The target is a bacterial acylphosphatase, a small enzyme that hydrolyses acyl phosphates. The site in question takes in part of a helix, the loop leading into it, and nearby loops and strands.

Target sequence: MKHYHIIVQGKVQGVGFRYFTALQAGEFDLVGFVRNSADGSVEIEVEGPEERIKHFIEKVKGGSPFSQVDKLSYSEQNHLANFSSFKIHY

The binder is a helical miniprotein of 91 residues, which starts as: HEEELERLYYRFVELSRRIFKANGISSAGQEALSKRAFDDWRSGKIDAREFVYILLDIMAGLKEYLPKVSGEDAREYYRLRRDLEEFLKRV

A structure prediction model produced every structure and binding outcome described here, and none was measured.

At the start, the binder's helix 2 lies against the target's Tyr19 and Leu23. Helix 3 runs past the target's Gly14 to Gly16 loop and reaches its Lys11, Arg18 and Tyr90, while binder residues Phe20, Ile25 and Gln30 gather around target Phe66. Each round makes changes to the parent sequence, the best binder design up to that point.

## Round 1

How is predicted binding affected by Y53E + A60S? Positively, and this variant becomes the parent sequence.

Binder Glu53 rests against target Tyr90, as the tyrosine did, so this contact does not seem to need an aromatic ring. Ser60 only grazes target Gly14, like the alanine before it. The contacts do not explain the gain, and either change could be responsible.

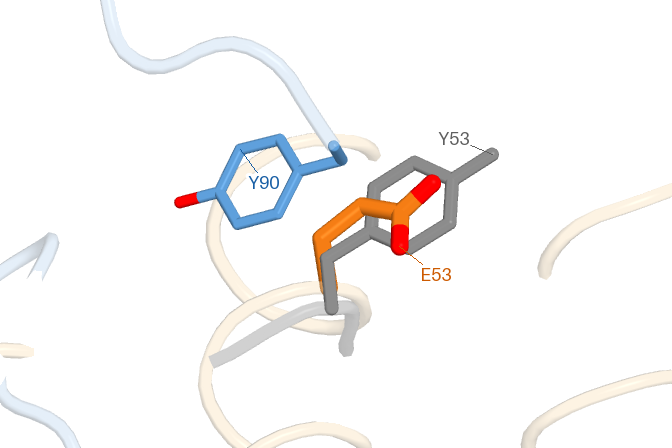
Y53E beside target Tyr90, with the old side chain in gray, the new one in orange and the target in blue. Here and below, any dashes link polar atoms that lie close in one sampled model; the text goes by what most predictions agree on, which may be fewer bonds.

## Round 2

Is modelled binding better after Q30F + L33M + R36K, or not? It is not: it is far worse, and the parent sequence stays.

All three changes lie in helix 2. Phe30 still meets target Phe66, but Met33 keeps only target Tyr19 and loses Gly16. Lys36 lies against target Tyr19 and Leu23 without the backbone hydrogen bond to Tyr19 that the arginine made. Even conservative swaps may loosen a close fit.

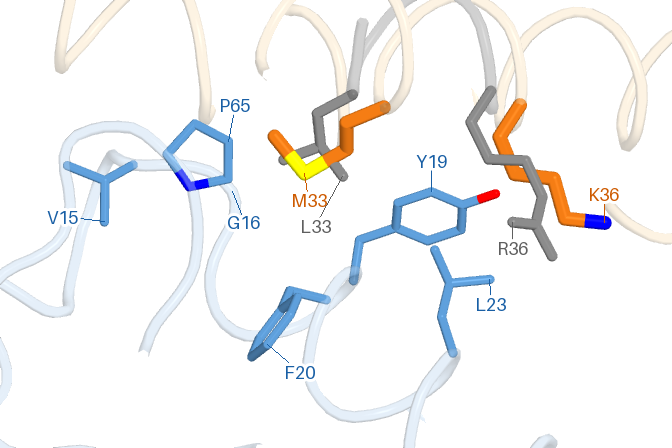
L33M and R36K, with target residues including Gly16, Tyr19 and Leu23.

## Round 3

Does G29I + R36V + A37Y + Y65E leave the binder with better or worse predicted binding than the parent sequence? Far worse, so it is set aside.

The model cannot place this variant reliably, which leaves only the old contacts to reason from. Binder Arg36 and Ala37 both sat against target Tyr19, where a tyrosine at 37 may have no room. Ile29 adds bulk near target Pro65, and Glu65 replaces a tyrosine that hydrogen-bonded to target Lys11.

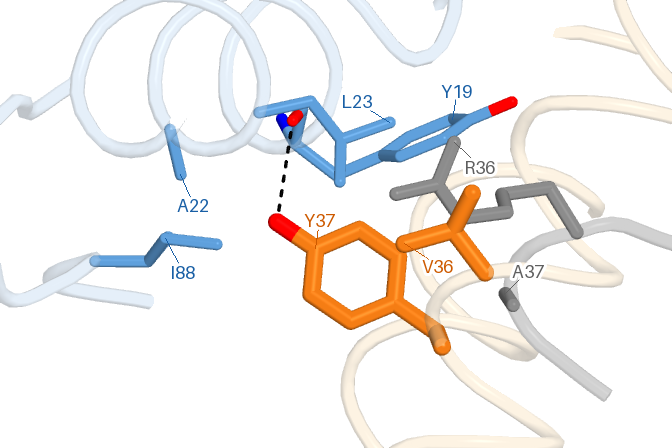
A37Y and R36V, with target Tyr19, Ala22, Leu23 and Ile88.

## Round 4

Is the R36N + E50V + I58L + E64D variant worth pursuing for binding? No, it is predicted to bind worse.

Binder Asn36 keeps the backbone hydrogen bond to target Tyr19 but no longer covers Tyr19 and Leu23 as the long arginine did. Asp64, one carbon shorter than glutamate, loses the salt bridge to target Lys11, and Val50 only brushes Tyr90. Leu58 gains contact with target Val15, apparently too little to compensate.

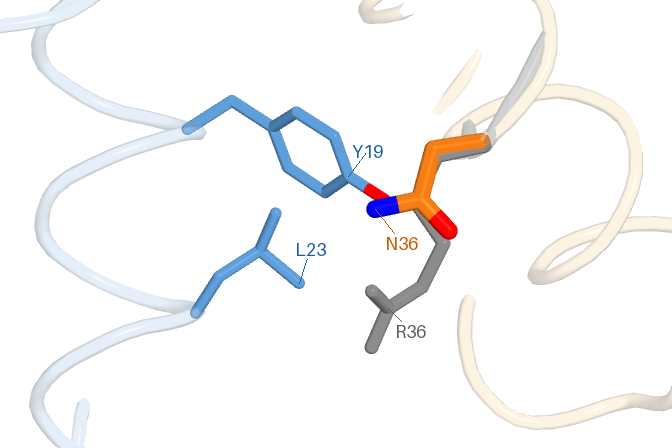
R36N, with target Tyr19 and Leu23.

## Round 5

What does A37V + I54T + I58L do to computed binding? It weakens it greatly, and the changes are dropped.

Binder Val37 still touches target Tyr19 but loses the backbone hydrogen bond, perhaps because its branched side chain holds the ring away. Thr54 keeps its Tyr19 contact and adds a hydrogen bond to target Tyr90, while Leu58 remains at the fringe of the target's glycine loop. A new hydrogen bond is no guarantee of a better design.

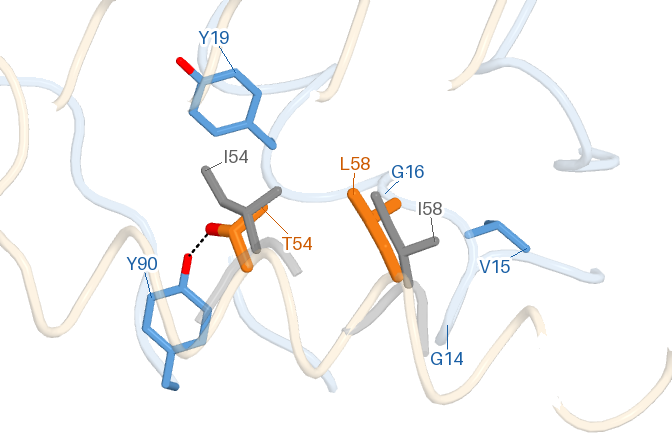
I54T and I58L, with target Gly14, Val15, Gly16, Tyr19 and Tyr90.

## Round 6

After S26P + Y78R, is predicted binding better, or not? Not better; it is about the same, and the parent sequence stands.

Binder position 26 lies in a loop and only skims target Phe66, as either serine or proline. Position 78, in helix 4, has no lasting contact with the target before or after. Both probably lie too far out to matter much.

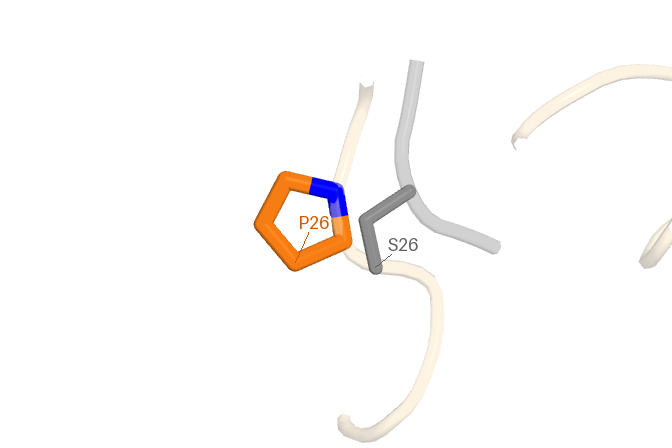
S26P, with no target residue close enough to be drawn.

## Round 7

Compared with the parent sequence, is Q30V + D40A expected to bind better or worse? Much worse, so neither change is kept.

Binder Val30 maintains contact with target Phe66, but Ala40 cannot form the hydrogen bond that the aspartate made to Tyr19. Binder Arg36 also stops leaning on Tyr19, while Leu33 picks up target Phe20. A looser hold on Tyr19 is a plausible cause, though the valine may contribute.

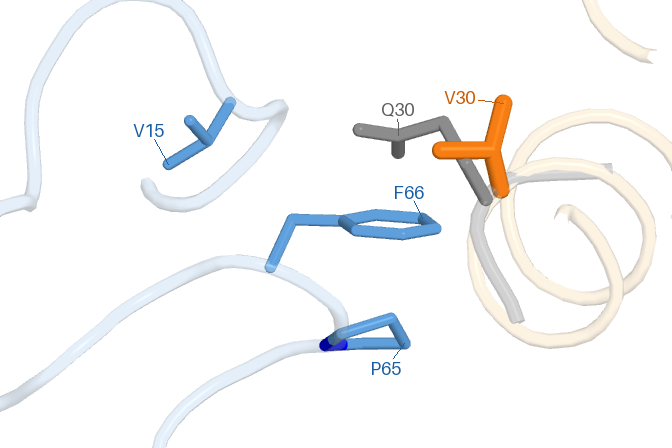
Q30V, with target Val15, Pro65 and Phe66.

## Round 8

Does Q30S + R36M merit following up for binding? No, its modelled binding is worse.

Binder Ser30 still reaches target Phe66. Met36, like the asparagine earlier, preserves the backbone hydrogen bond to target Tyr19 but gives up the side-chain contact with Tyr19 and Leu23. Among the residues modelled at 36, only arginine provides both, although no replacement is tested alone.

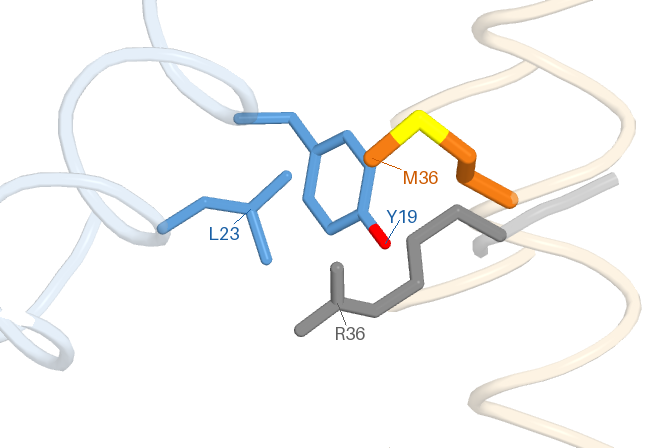
R36M, with target Tyr19 and Leu23.

## Round 9

How does predicted binding respond to A37R + E53D? Very negatively, and the parent sequence is retained.

No dependable bound structure emerges. Binder Asp53 shortens the side chain that met target Tyr90, and Arg37 puts a long, charged group where alanine nestled against Tyr19. Together with the tyrosine and valine variants, this suggests that position 37 has little space.

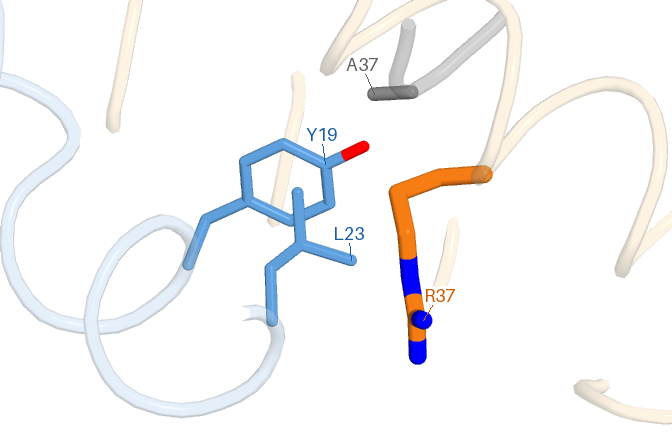
A37R, with target Tyr19 and Leu23.

## Round 10

Is computed binding better with F20L + A37W + E53W, or not? No, it is far worse, and the variant is discarded.

Again the model finds no convincing placement. Binder Leu20 trims a side chain that met target Phe66, and Trp53 enlarges one beside Tyr90. Trp37 is the likeliest culprit, since every variant with a larger residue at this spot against target Tyr19 has fared badly.

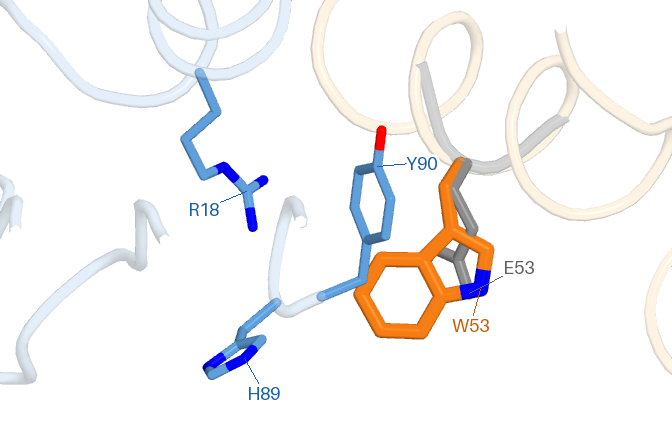
E53W, with the variant laid onto the earlier design's pose, beside target Arg18, His89 and Tyr90.

## Round 11

Would you expect L33D + G61D to bind better or worse than the parent sequence? Far worse, the model predicts, so it goes no further.

The bound arrangement is too uncertain to read. Binder Leu33 covered target Gly16 and Tyr19, and Gly61 made a backbone-to-backbone hydrogen bond with target Gly14. Carboxylates in such close quarters would probably have to shed water without finding a compensating charge.

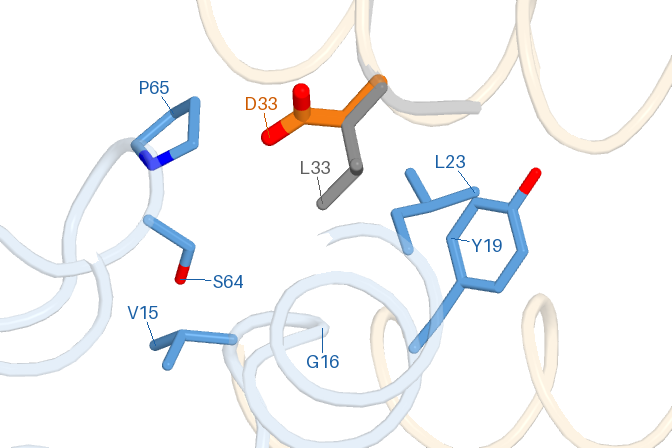
L33D, with the variant laid onto the earlier design's pose, among target residues including Gly16 and Tyr19.

## Round 12

Is L33F + I58L + G61A worth taking forward for binding? Not for binding, which is predicted to be about unchanged.

Binder Phe33 keeps target Gly16 and Tyr19 and extends to the target's Phe20, Ser64 and Pro65. Leu58 reaches target Phe66, and Ala61 retains the Gly14 hydrogen bond while meeting Val15 and Phe66. Neighbouring binder residues gain contacts too, but Asp57 loses its hydrogen bond to target Gly14, and Tyr65 its bond to Lys11. The extra packing and the lost bonds may cancel.

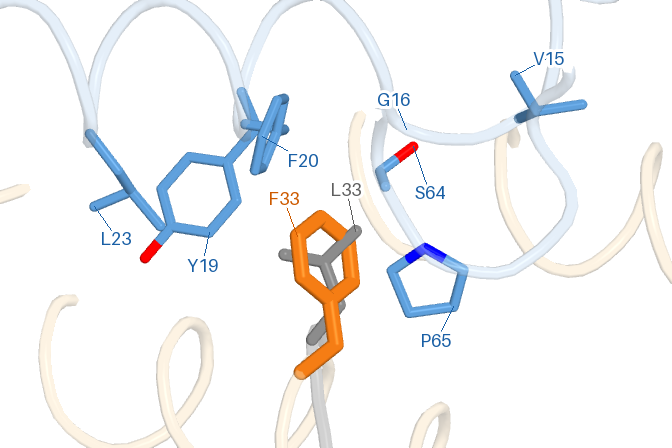
L33F, with target residues including Gly16, Tyr19, Phe20, Ser64 and Pro65.

## Round 13

What effect does E2R + F20L + E50D + I58F have on modelled binding? A positive one, making this the new parent sequence.

Binder Phe58 lies against target Val15 and Gly16, which the isoleucine hardly reached. A flat ring suits the exposed backbone of a glycine, so it is a plausible source of the gain, though it is not isolated. Binder Leu20 keeps the contact with target Phe66, Asp50 draws back from Tyr90, and Arg2 is away from the interface.

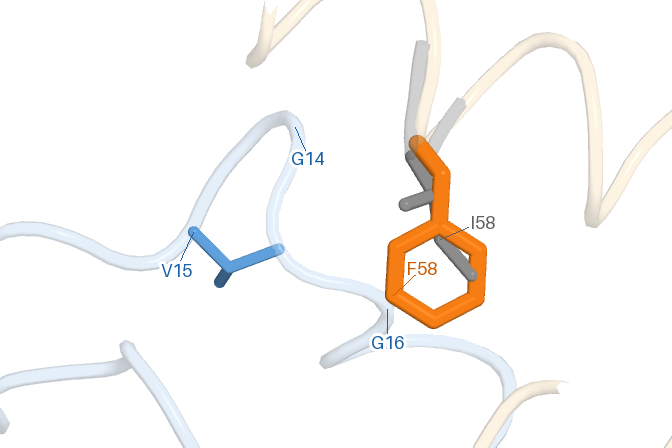
I58F, with target Gly14, Val15 and Gly16.

## Round 14

Does S16G + Q30M + D39N improve predicted binding, or not? It does, and all three changes join the parent sequence.

Binder Gln30 had come to only skirt target Pro65 and Phe66, whereas the flexible, nonpolar Met30 settles against Phe66. Binder Phe58 now reaches that ring too, as Ile25 lets go of it. The binder's Gly16 and Asn39 make no persistent target contact, like their predecessors. Repacking around Phe66 may explain the gain, but indirect effects remain possible.

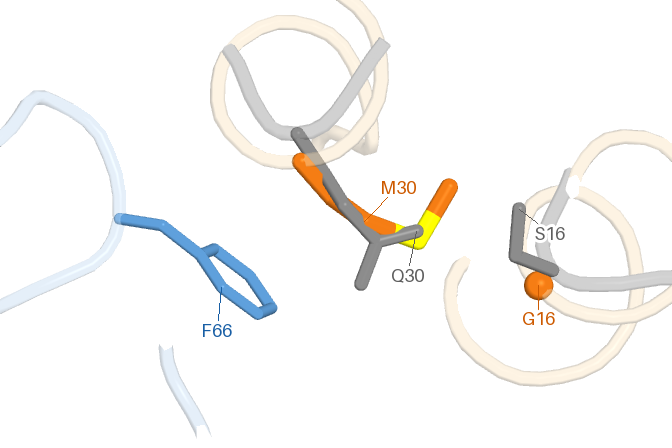
Q30M and S16G, with target Phe66.

## Round 15

Does L20Y + S26M + G61L give better or worse computed binding than the parent sequence? Far worse, and the changes are not adopted.

Binder Leu61 gains contact with target Phe66, but Tyr20 nearly loses it and Met26 drifts clear of the target. More tellingly, binder Asp57 loses its hydrogen bonds to the backbone of target Gly14 and Gly16, and Leu33 loses touch with that Gly16. Leucine may wedge helix 3 away from the loop where glycine or alanine can fit.

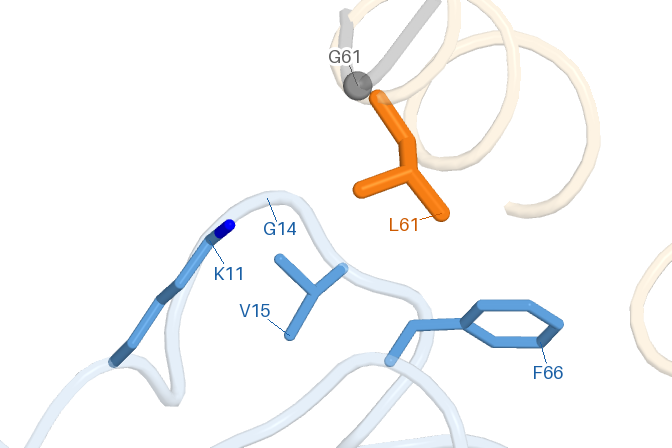
G61L, with the old binder laid onto the new pose, beside target Lys11, Gly14, Val15 and Phe66.

## Round 16

Is G29F + E53W + D57W + F58I a variant to pursue for binding? No, it is predicted to bind far worse.

The model settles on no trustworthy complex. Trp57 removes the binder carboxylate that bonded to the backbone of target Gly14 and Gly16 and paired with Arg18. Ile58 removes the ring that met target Val15, Gly16 and Phe66. Phe29 and Trp53 add bulk near target Pro65 and Tyr90, respectively, so the blame cannot be assigned to one change.

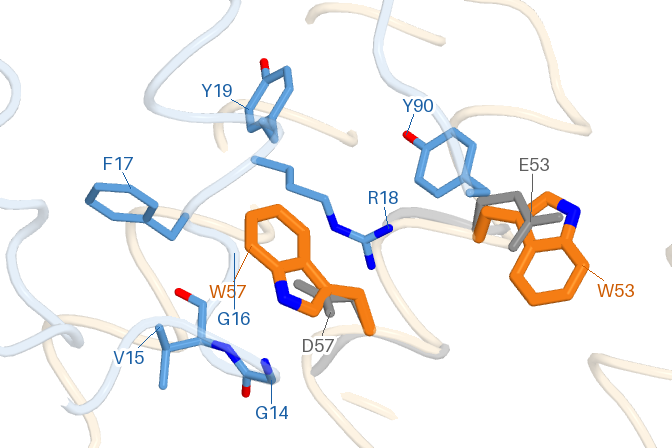
D57W and E53W, with the variant laid onto the earlier design's pose, beside target residues including Gly14, Gly16, Arg18 and Tyr90.

## What the predictions favor

The best design comes from round 14 and carries E2R + S16G + F20L + Q30M + D39N + E50D + Y53E + I58F + A60S. Its interface is modelled with confidence, and it is predicted to bind far better than the starting design.

Final sequence: HREELERLYYRFVELGRRILKANGISSAGMEALSKRAFNDWRSGKIDARDFVEILLDFMSGLKEYLPKVSGEDAREYYRLRRDLEEFLKRV

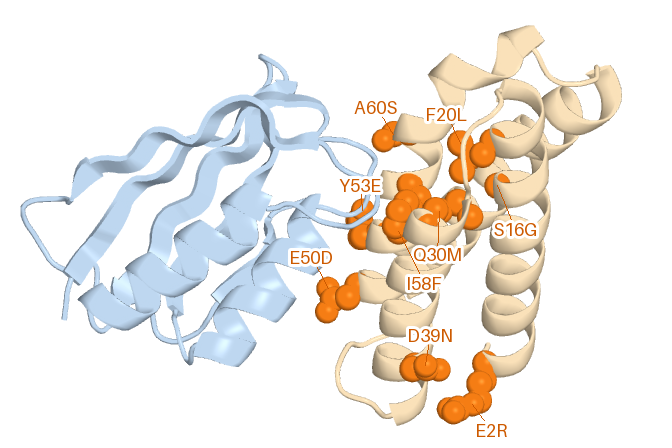
The whole final complex, with the target in pale blue, the binder in pale orange and side chains that differ from the start as orange spheres.

Because changes always come in groups, these preferences are inferences. Around target Tyr19, the predictions favor a close-fitting pocket in the binder: a small alanine at 37, a long arginine at 36 that also covers target Leu23, a hydrogen-bonding aspartate at 40, and nonpolar Leu33 and Ile54. Phenylalanine also appears to be tolerated at 33.

At the target's glycine loop, they favor binder Asp57, which engages both the backbone and target Arg18, along with an aromatic ring at 58 and a very small residue at 61. Target Phe66 suits nonpolar company from binder Leu20, Met30 and Phe58. At the edges, binder Glu53 meets target Tyr90, and Tyr65 hydrogen-bonds to target Lys11.

The predictions argue against enlarging binder position 37, replacing Arg36, Asp40 or Asp57, burying charge at 33 or 61, and adding bulk that costs the hydrogen bonds to the target's glycine loop.